Editing an antibody against a CheY-like response regulator

Our starting design is an antibody Fv that sits across a helix, a loop and the neighbouring strands of its target, with its light chain reaching the N-terminus. The target sequence comes from an Actinomycetota response regulator containing a CheY-like receiver domain and an HTH DNA-binding domain. Every structure and outcome here is a model's prediction, untested by experiment.

The target: MVKVFLVDDHEVVRRGLIDLLGSDPELDVVGEAGSVSEALTRVPTAQPDVAVLDVRLPDGNGIELCRECCH

The starting design: VH: QVQLKQSGPGLVQPSQSLSITCTVSGFSSTHLSAHWVRQSPGKGLEWLGVIGLYDKKLYNTPFTSRLSINKDNSKSQVFFKMNSLQSNDTAIYYCARKSNEPFSAFAYWGQGTLVTVSA VL: DILLTQSPVILSVSPGERVSFSCRASQSIGNSLHWYQQRTNGSPRLLIKYVNILEDGIPSRFSGSGSGTDFTLSINSVESEDIADYYCQQKRSFPLTFGAGTKLELK

Predicted structure:
């Protein structure tokens, strides 16, 4: 199964995506975050295969977050 | 409170088909999905297959020729059918489902259906 | 297929003792390892997901550890209600697979 991490500042959007992606037999959602700072603390522990990122986050940019987590 | 309730026959003659219905209630998701797992003395817990989003199906390889999993989203029902049963198919058959939370595993299990294939 | 080898087959312990259950994978599964309890005549019950995340409603005496290929479930003080079979499961690769189980019994 492919492990997916979601970053989006809209809780309703995250809930909808978790429900949708979790119903795919080949995907597991292994974490979520509403901000850059929250994601930086959770992603290393979750060990996702793929991140789905909102580009605009309240405390930063999703592209910058991707660079920080992909070391 | 989420419940998975199974229905179907318990005694099956050799070479006949098994049909089990799993009804899901209390779940807030509009996307019905379920896995099927059986438990036998010879092979323990054995994953059989899954149906999920857009009717996507995956079957464990030994069962691909005789297993059919379908669903009806409007009735919250998942249907398990297995053909050509033999005595070594005697097992307890479960439907199981992941939660809608991150880090999901099989949090919800049906009560099980004991299926006996007569010798 | 990913083989999960559980050991020992049977654990016999006294109430209040610490007990550990071993699960070894035939290849790396990362953190995609879950633990289930099954009491006599019951369905499997999820205990721990993703190695060390305790499922809601599971007593804190249960814990999990490990990574890659070697995993451990622990009960820090066994109670009589813990008499059951314990199974590990991997969700890294299809087909999903389970270990053969470890039976916990009290002396």

We number sequentially along each chain, without an antibody numbering scheme. Heavy Ser29, His31 and Leu53 meet the target's helix at Asp19, Leu20 and Ser23, while heavy Val50, Lys56 and Leu58 cover its loop from Asp24 to Glu26. Heavy Phe103 pairs with the backbone of a target strand. Heavy Lys98, light Tyr50 and light Lys91 converge on target Asp28, and light Arg92 holds target Met1 and Asp49.

1. We begin with heavy K98G and S104K. Heavy Lys98 forms a salt bridge with target Asp28 and hydrogen-bonds to the backbone of Gly22 and Leu27; heavy Ser104 only grazes target Asp28 and Val29. Predicted binding is far weaker than for the starting design, our running best. The mutant has no reliable pose. Glycine cannot replace the lysine's charged tip, and a lysine at 104 apparently fails to stand in.

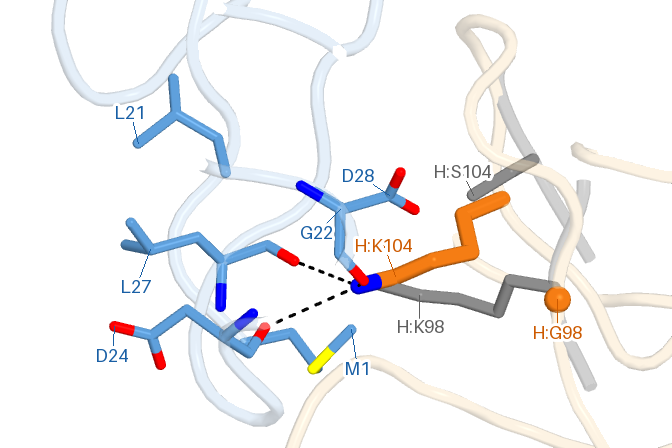
Heavy S104K and K98G near target Gly22, Leu27 and Asp28, with old side chains in gray, new ones in orange and target residues in blue. Only one of the repeated predictions is pictured each time, with dashes for its possible hydrogen bonds; only those that persist from model to model count as bonds in the text.

2. Now take heavy K98Y and F103G with light K91I. Both lysines pair with target Asp28, and heavy Phe103 lies against target Val30 and Ala46 while bonding to the backbone of Val29. This mutant comes out far behind in the prediction. It cannot be placed with confidence, plausibly because target Asp28 loses both positive partners at once.

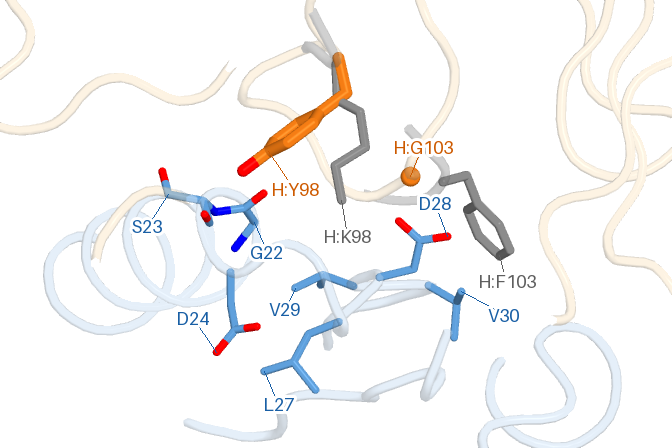
Heavy K98Y and F103G, overlaid on the earlier design's pose, with target Asp28, Val29 and Val30.

3. Next come heavy S29R and L53V. The serine hydrogen-bonds to target Asp19; the leucine rests on target Leu20, Ser23 and Asp24 and shares a backbone hydrogen bond with Ser23. The pair is predicted to weaken binding. With no dependable pose, we can only suppose that arginine is too long for the serine's role, or that branched valine fits the helix less well.

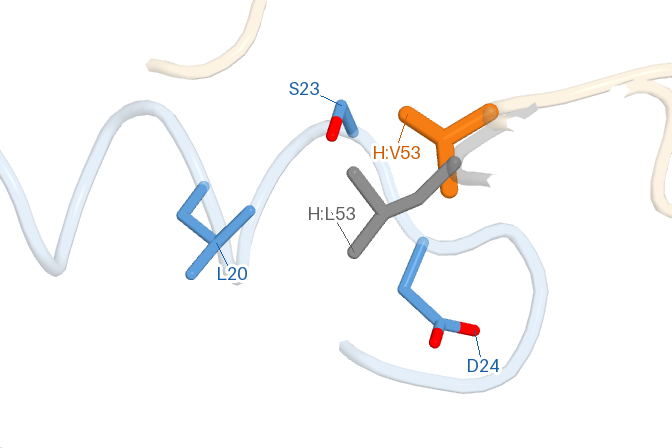
Heavy L53V beside target Leu20, Ser23 and Asp24.

4. This mutant combines heavy E101D with light S32F and F94L. The glutamate has no lasting contact, the serine brushes target Lys3, and the phenylalanine leans on target Met1 and Glu26. It is a much poorer predicted binder. Its placement is uncertain, but a bulky ring at light 32 may crowd the interface, and leucine at light 94 may cover less of it.

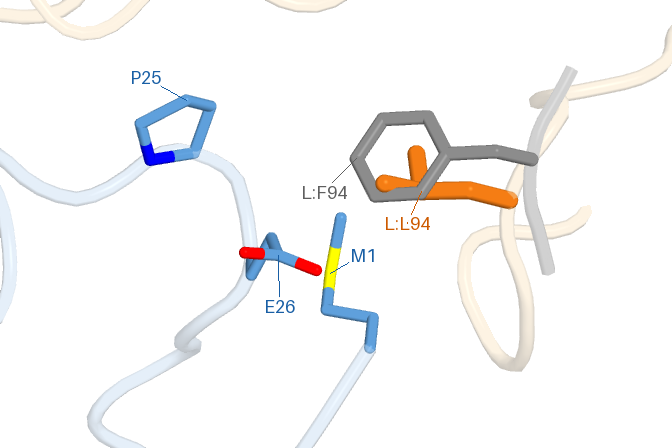
Light F94L with target Met1, Pro25 and Glu26.

5. In CDR-H2 we have heavy G52L, L53V and L58E. The glycine just reaches target Ser23 and Pro25, heavy Leu53 sits on the end of the helix, and heavy Leu58 touches target Glu26. Together the edits are predicted to weaken binding greatly. No clear pose emerges. Glutamate could repel target Glu26, and there may be no room for a side chain at heavy 52.

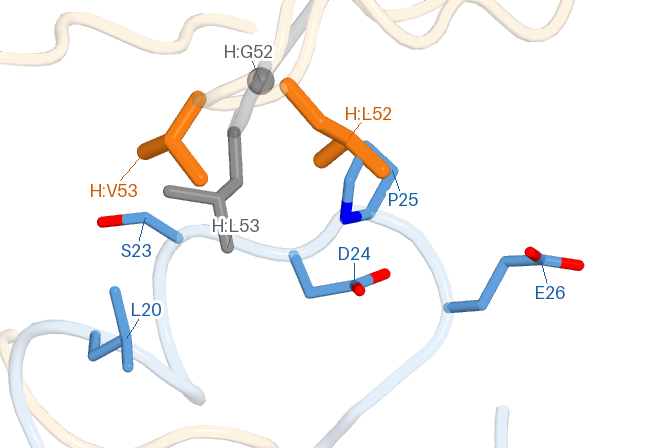
Heavy L53V and G52L, superposed on the earlier design's pose, near target Leu20, Ser23 and Pro25.

6. Consider heavy H31Y and L58F with light K91Q. The histidine lies along target Asp19, Leu20 and Ser23, with a backbone hydrogen bond to Ser23. The leucine touches target Glu26, and the lysine contacts target Met1 and pairs with Asp28. Predicted binding is stronger, and all three edits enter the running best. Heavy Tyr31 keeps the helix packing without that hydrogen bond, heavy Phe58 reaches target Pro25 as well as Glu26, and light Gln91 hydrogen-bonds to target Asp28. Nearby, the backbone of heavy Thr30 bonds to target Asp19, light Phe94 shifts from target Glu26 to Pro25, and heavy Lys98 releases target Leu27. Aromatic rings pack well against proline, which may help, though no edit can be credited alone.

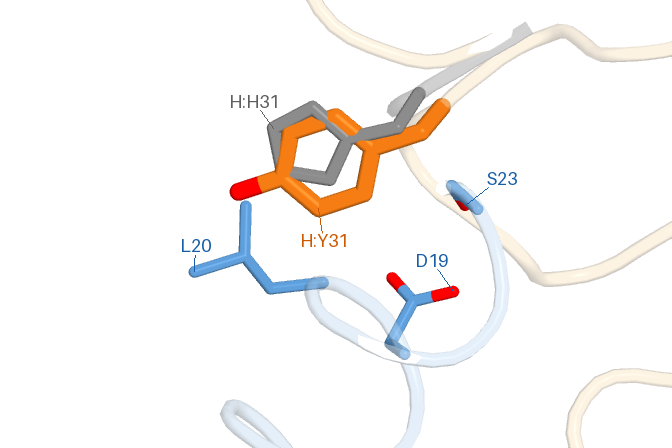
Heavy H31Y against target Asp19, Leu20 and Ser23.

7. From there we try heavy S29E and F58Y. The serine bonds to target Asp19, and the phenylalanine covers target Pro25 and Glu26. The prediction puts this mutant far behind, with no trustworthy pose. Glutamate beside target Asp19 probably brings repulsion, and the tyrosine hydroxyl may also be hard to accommodate.

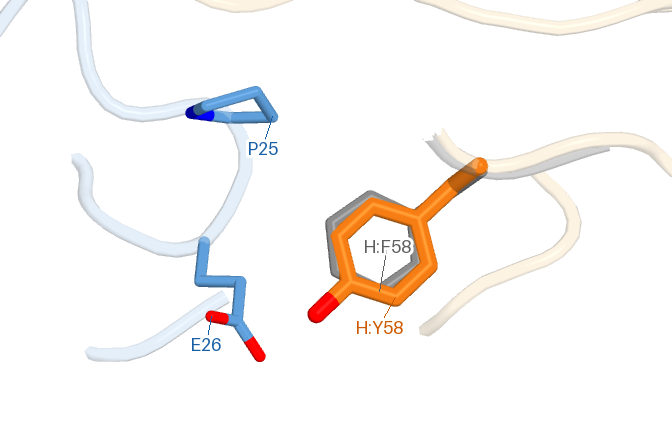
Heavy F58Y, overlaid on the earlier design's pose, beside target Pro25 and Glu26.

8. Here heavy S33Q accompanies light Y50N and F94I. The serine skims target Ser23, the tyrosine hydrogen-bonds to target Asp28 and rests on Val30, and the phenylalanine spans target Met1 and Pro25. The result is a poorer predicted binder. Heavy Gln33 gains a bond to the backbone of target Gly22, but light Asn50 loses steady contact and light Ile94 keeps only target Met1. CDR-H3 contacts also shift, and the heavy Lys98 salt bridge opens. The smaller side chains probably cannot reach what the two rings cover.

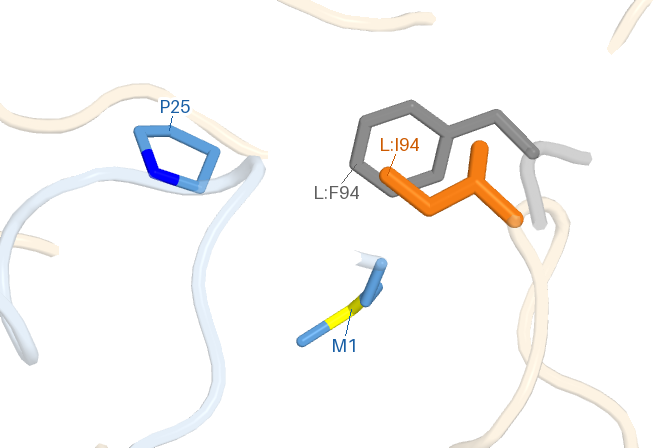
Light F94I next to target Met1 and Pro25.

9. Heavy S29D, Y31D and L53M all face the helix. The serine bonds to target Asp19, the tyrosine covers target Asp19, Leu20 and Ser23, and the leucine meets target Leu20, Ser23 and Asp24. Predicted binding is much weaker. Heavy Met53 preserves the leucine's contacts, whereas the new aspartates all but leave the target and heavy Thr30 loses its bond. That points to the aspartates, which are likely repelled by target Asp19 and offer little to hydrophobic Leu20.

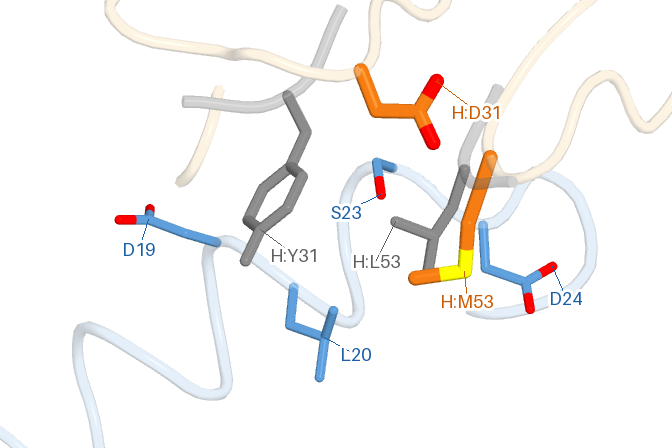
Heavy L53M and Y31D with target Asp19, Leu20, Ser23 and Asp24.

10. Now we have heavy Y31I and F58S with light F94L. The tyrosine lies on the helix, and both phenylalanines touch target Pro25, the heavy one also reaching Glu26 and the light one Met1. These edits are predicted to weaken binding. Heavy Ile31 still covers the same helix residues, but heavy Ser58 has no stable contact and light Leu94 retains only target Met1. Removing both rings from the proline is the likeliest cause.

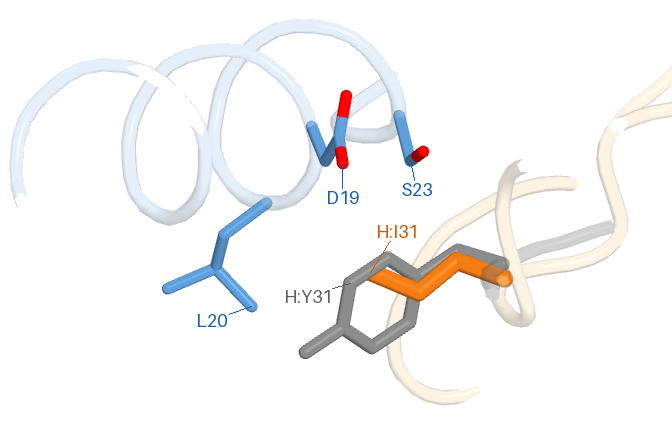
Heavy Y31I alongside target Asp19, Leu20 and Ser23.

11. The next mutant carries heavy F103Y with light F94Y and L96P. Heavy Phe103 bonds to the backbone of target Val29 and nestles against Val30 and Ala46. Light Phe94 meets target Met1 and Pro25, and light Leu96 grazes that methionine. It comes out far behind in the prediction, and its pose is unresolved. The hydroxyls may be unwelcome against these nonpolar groups, or proline may distort CDR-L3.

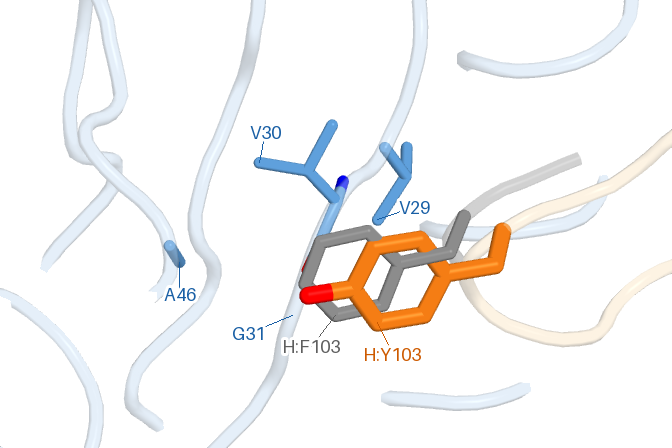
Heavy F103Y near target Val29, Val30, Gly31 and Ala46.

12. Take heavy G52R with light S32G and R92D. The glycine lightly touches target Ser23 and Pro25, and the serine target Lys3. Light Arg92, although close to that positive lysine, hydrogen-bonds to the backbone of target Met1 and forms a salt bridge with Asp49. We get a far poorer predicted binder, without a settled pose. Reversing the charge presumably turns attraction to target Asp49 into repulsion, and arginine, like leucine earlier, may not fit at heavy 52.

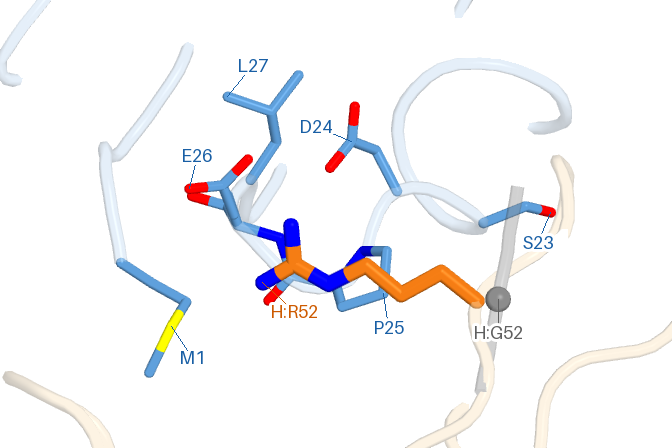
Heavy G52R, superposed on the earlier design's pose, with target Ser23, Asp24, Pro25 and Glu26.

13. In CDR-H3 come heavy E101G and F103M. The glutamate now brushes target Ile18; the phenylalanine has its backbone bond to target Val29 and its side chain on Val30 and Ala46. The pair is predicted to strengthen binding, and both edits join the running best. Glycine and methionine make the same contacts as their predecessors, so contacts do not explain the gain. Flexible methionine may fit more easily, or shedding a negative charge may suit this acidic target.

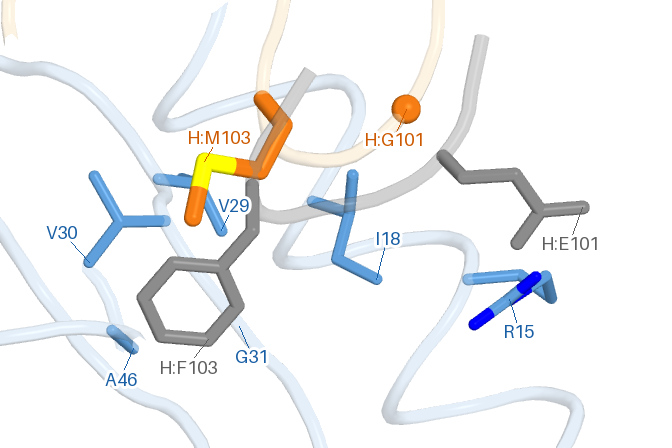
Heavy F103M and E101G among target Ile18, Val29, Val30 and Ala46.

14. Heavy L53F and F58W enlarge two CDR-H2 side chains. The leucine contacts target Leu20, Ser23 and Asp24, and the phenylalanine target Pro25 and Glu26. Predicted binding is far weaker. Heavy Phe53 keeps the backbone bond but loses target Asp24, heavy Trp58 finds no steady partner, and heavy Ser29 and Thr30 both let go of target Asp19. The extra bulk seems to unseat this side of the antibody.

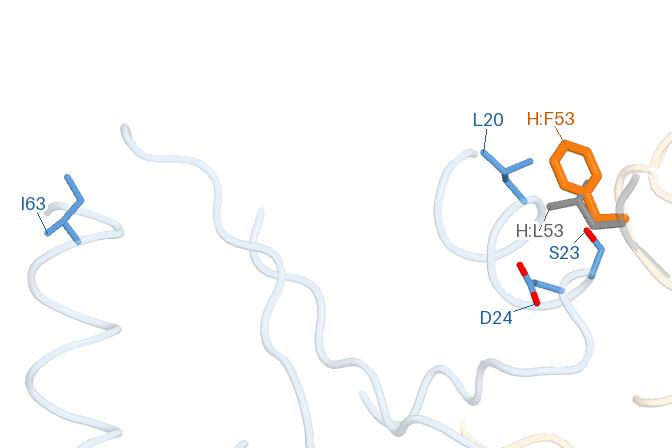
Heavy L53F with target Leu20, Ser23, Asp24 and Ile63.

15. Next are heavy Y31F and M103G with light Q91K. The tyrosine covers target Asp19, Leu20 and Ser23, the methionine lies on target Val30 and Ala46, and the glutamine bonds to target Asp28. Predicted binding is about unchanged, so the running best stays. Heavy Phe31 keeps target Asp19 and Leu20, heavy Gly103 retains only the backbone bond to target Val29, and light Lys91 merely grazes target Met1. Target Asp28 loses its salt bridge to heavy Lys98 but gains a hydrogen bond from heavy Ser104. Gains may offset losses, and the backbone at heavy 103 may matter more than its side chain.

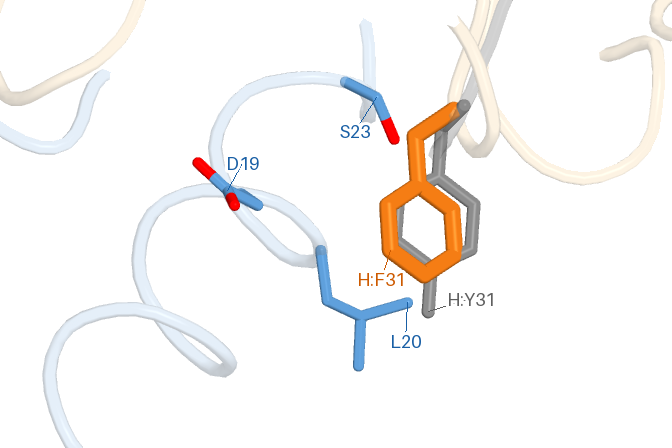
Heavy Y31F beside target Asp19, Leu20 and Ser23.

16. Heavy K57R and light I29V alter residues with no lasting target contact. The mutant comes out roughly level in the prediction and is not carried forward. Neither new residue engages the target, and both swaps conserve the chemistry, which probably explains the lack of effect.

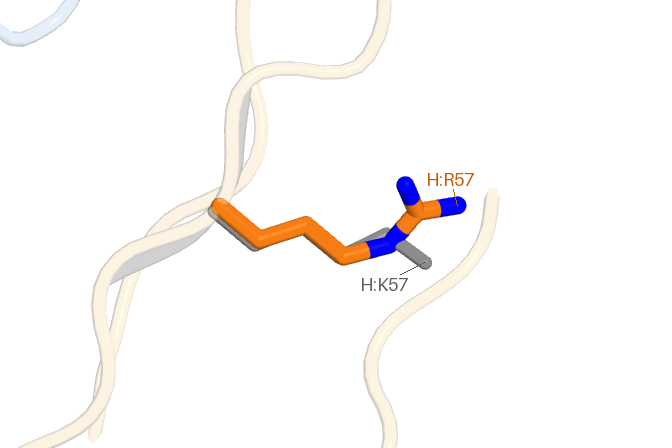
Heavy K57R, with no target residue near enough to be drawn.

17. Now heavy Y54F joins light S32Q and R92G. The tyrosine has no steady contact, the serine skims target Lys3, and the arginine holds target Met1 and Asp49. This is a poorer predicted binder. Light Gln32 rests on target Lys3 and bonds to Asp28, but light Gly92 keeps only a faint touch on target Met1. The heavy Lys98 salt bridge and the bond from light Asn31 to target Lys3 also disappear. Losing the arginine's interactions likely outweighs what the glutamine adds.

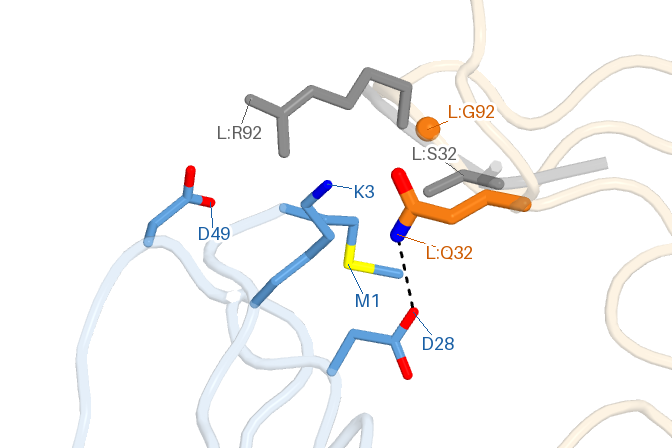
Light R92G and S32Q near target Met1, Lys3, Asp28 and Asp49.

18. Consider heavy T30N, Y54E and K57R. The threonine bonds through its backbone to target Asp19, while the other two make no stable contact. The mutant comes out ahead in the prediction and becomes the running best. Heavy Asn30 keeps the same bond, and heavy Glu54 and Arg57 still have no steady partner, so these contacts leave the gain unexplained.

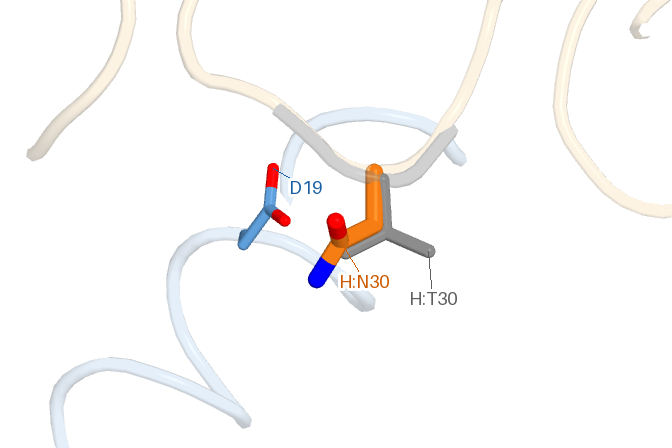
Heavy T30N next to target Asp19.

That mutant is our overall best, carrying heavy T30N, H31Y, Y54E, K57R, L58F, E101G and F103M with light K91Q. It is a far better predicted binder than the starting design, though its modelled interface is only moderately confident.

The final design: VH: QVQLKQSGPGLVQPSQSLSITCTVSGFSSNYLSAHWVRQSPGKGLEWLGVIGLEDKRFYNTPFTSRLSINKDNSKSQVFFKMNSLQSNDTAIYYCARKSNGPMSAFAYWGQGTLVTVSA VL: DILLTQSPVILSVSPGERVSFSCRASQSIGNSLHWYQQRTNGSPRLLIKYVNILEDGIPSRFSGSGSGTDFTLSINSVESEDIADYYCQQQRSFPLTFGAGTKLELK

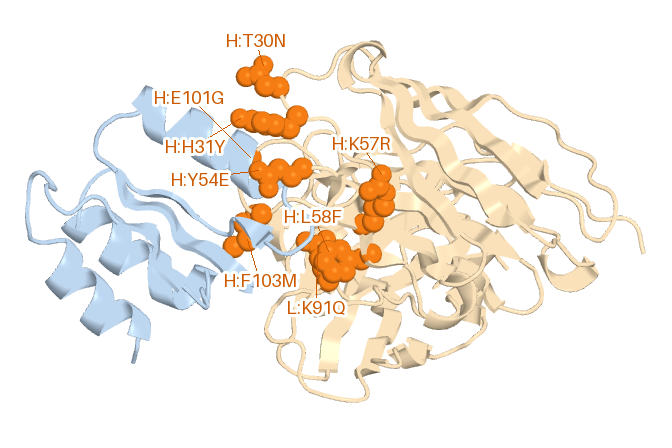
The whole final complex, with the target in pale blue, the binder in pale orange and side chains that differ from the start as orange spheres.

So what does this target want? Along its helix, the predictions favor a small hydrogen-bond donor, serine, at heavy 29, an uncharged ring such as tyrosine at heavy 31, and a medium-sized hydrophobic residue, leucine, at heavy 53. Around target Pro25 they favor phenylalanines at heavy 58 and light 94. At heavy 103, the backbone bond to target Val29 persists with phenylalanine, methionine or glycine, and the best design pairs methionine there with glycine at heavy 101.

For the target's acidic groups, the favored partners are positive or hydrogen-bonding. Heavy Lys98, light Tyr50 and light Gln91 surround target Asp28, and light Arg92 links target Asp49 with the N-terminus. Heavy Lys56 pairs with target Asp24 and Glu26, although no mutant tests it.

The predictions disfavor acids at heavy 29, 31 and 58 or light 92, bulk at heavy 52, larger rings at heavy 53 and 58, and the loss of heavy Lys98, light Arg92 or the rings at light 50 and 94. Because every mutant combines edits, each of these preferences remains an inference about its position.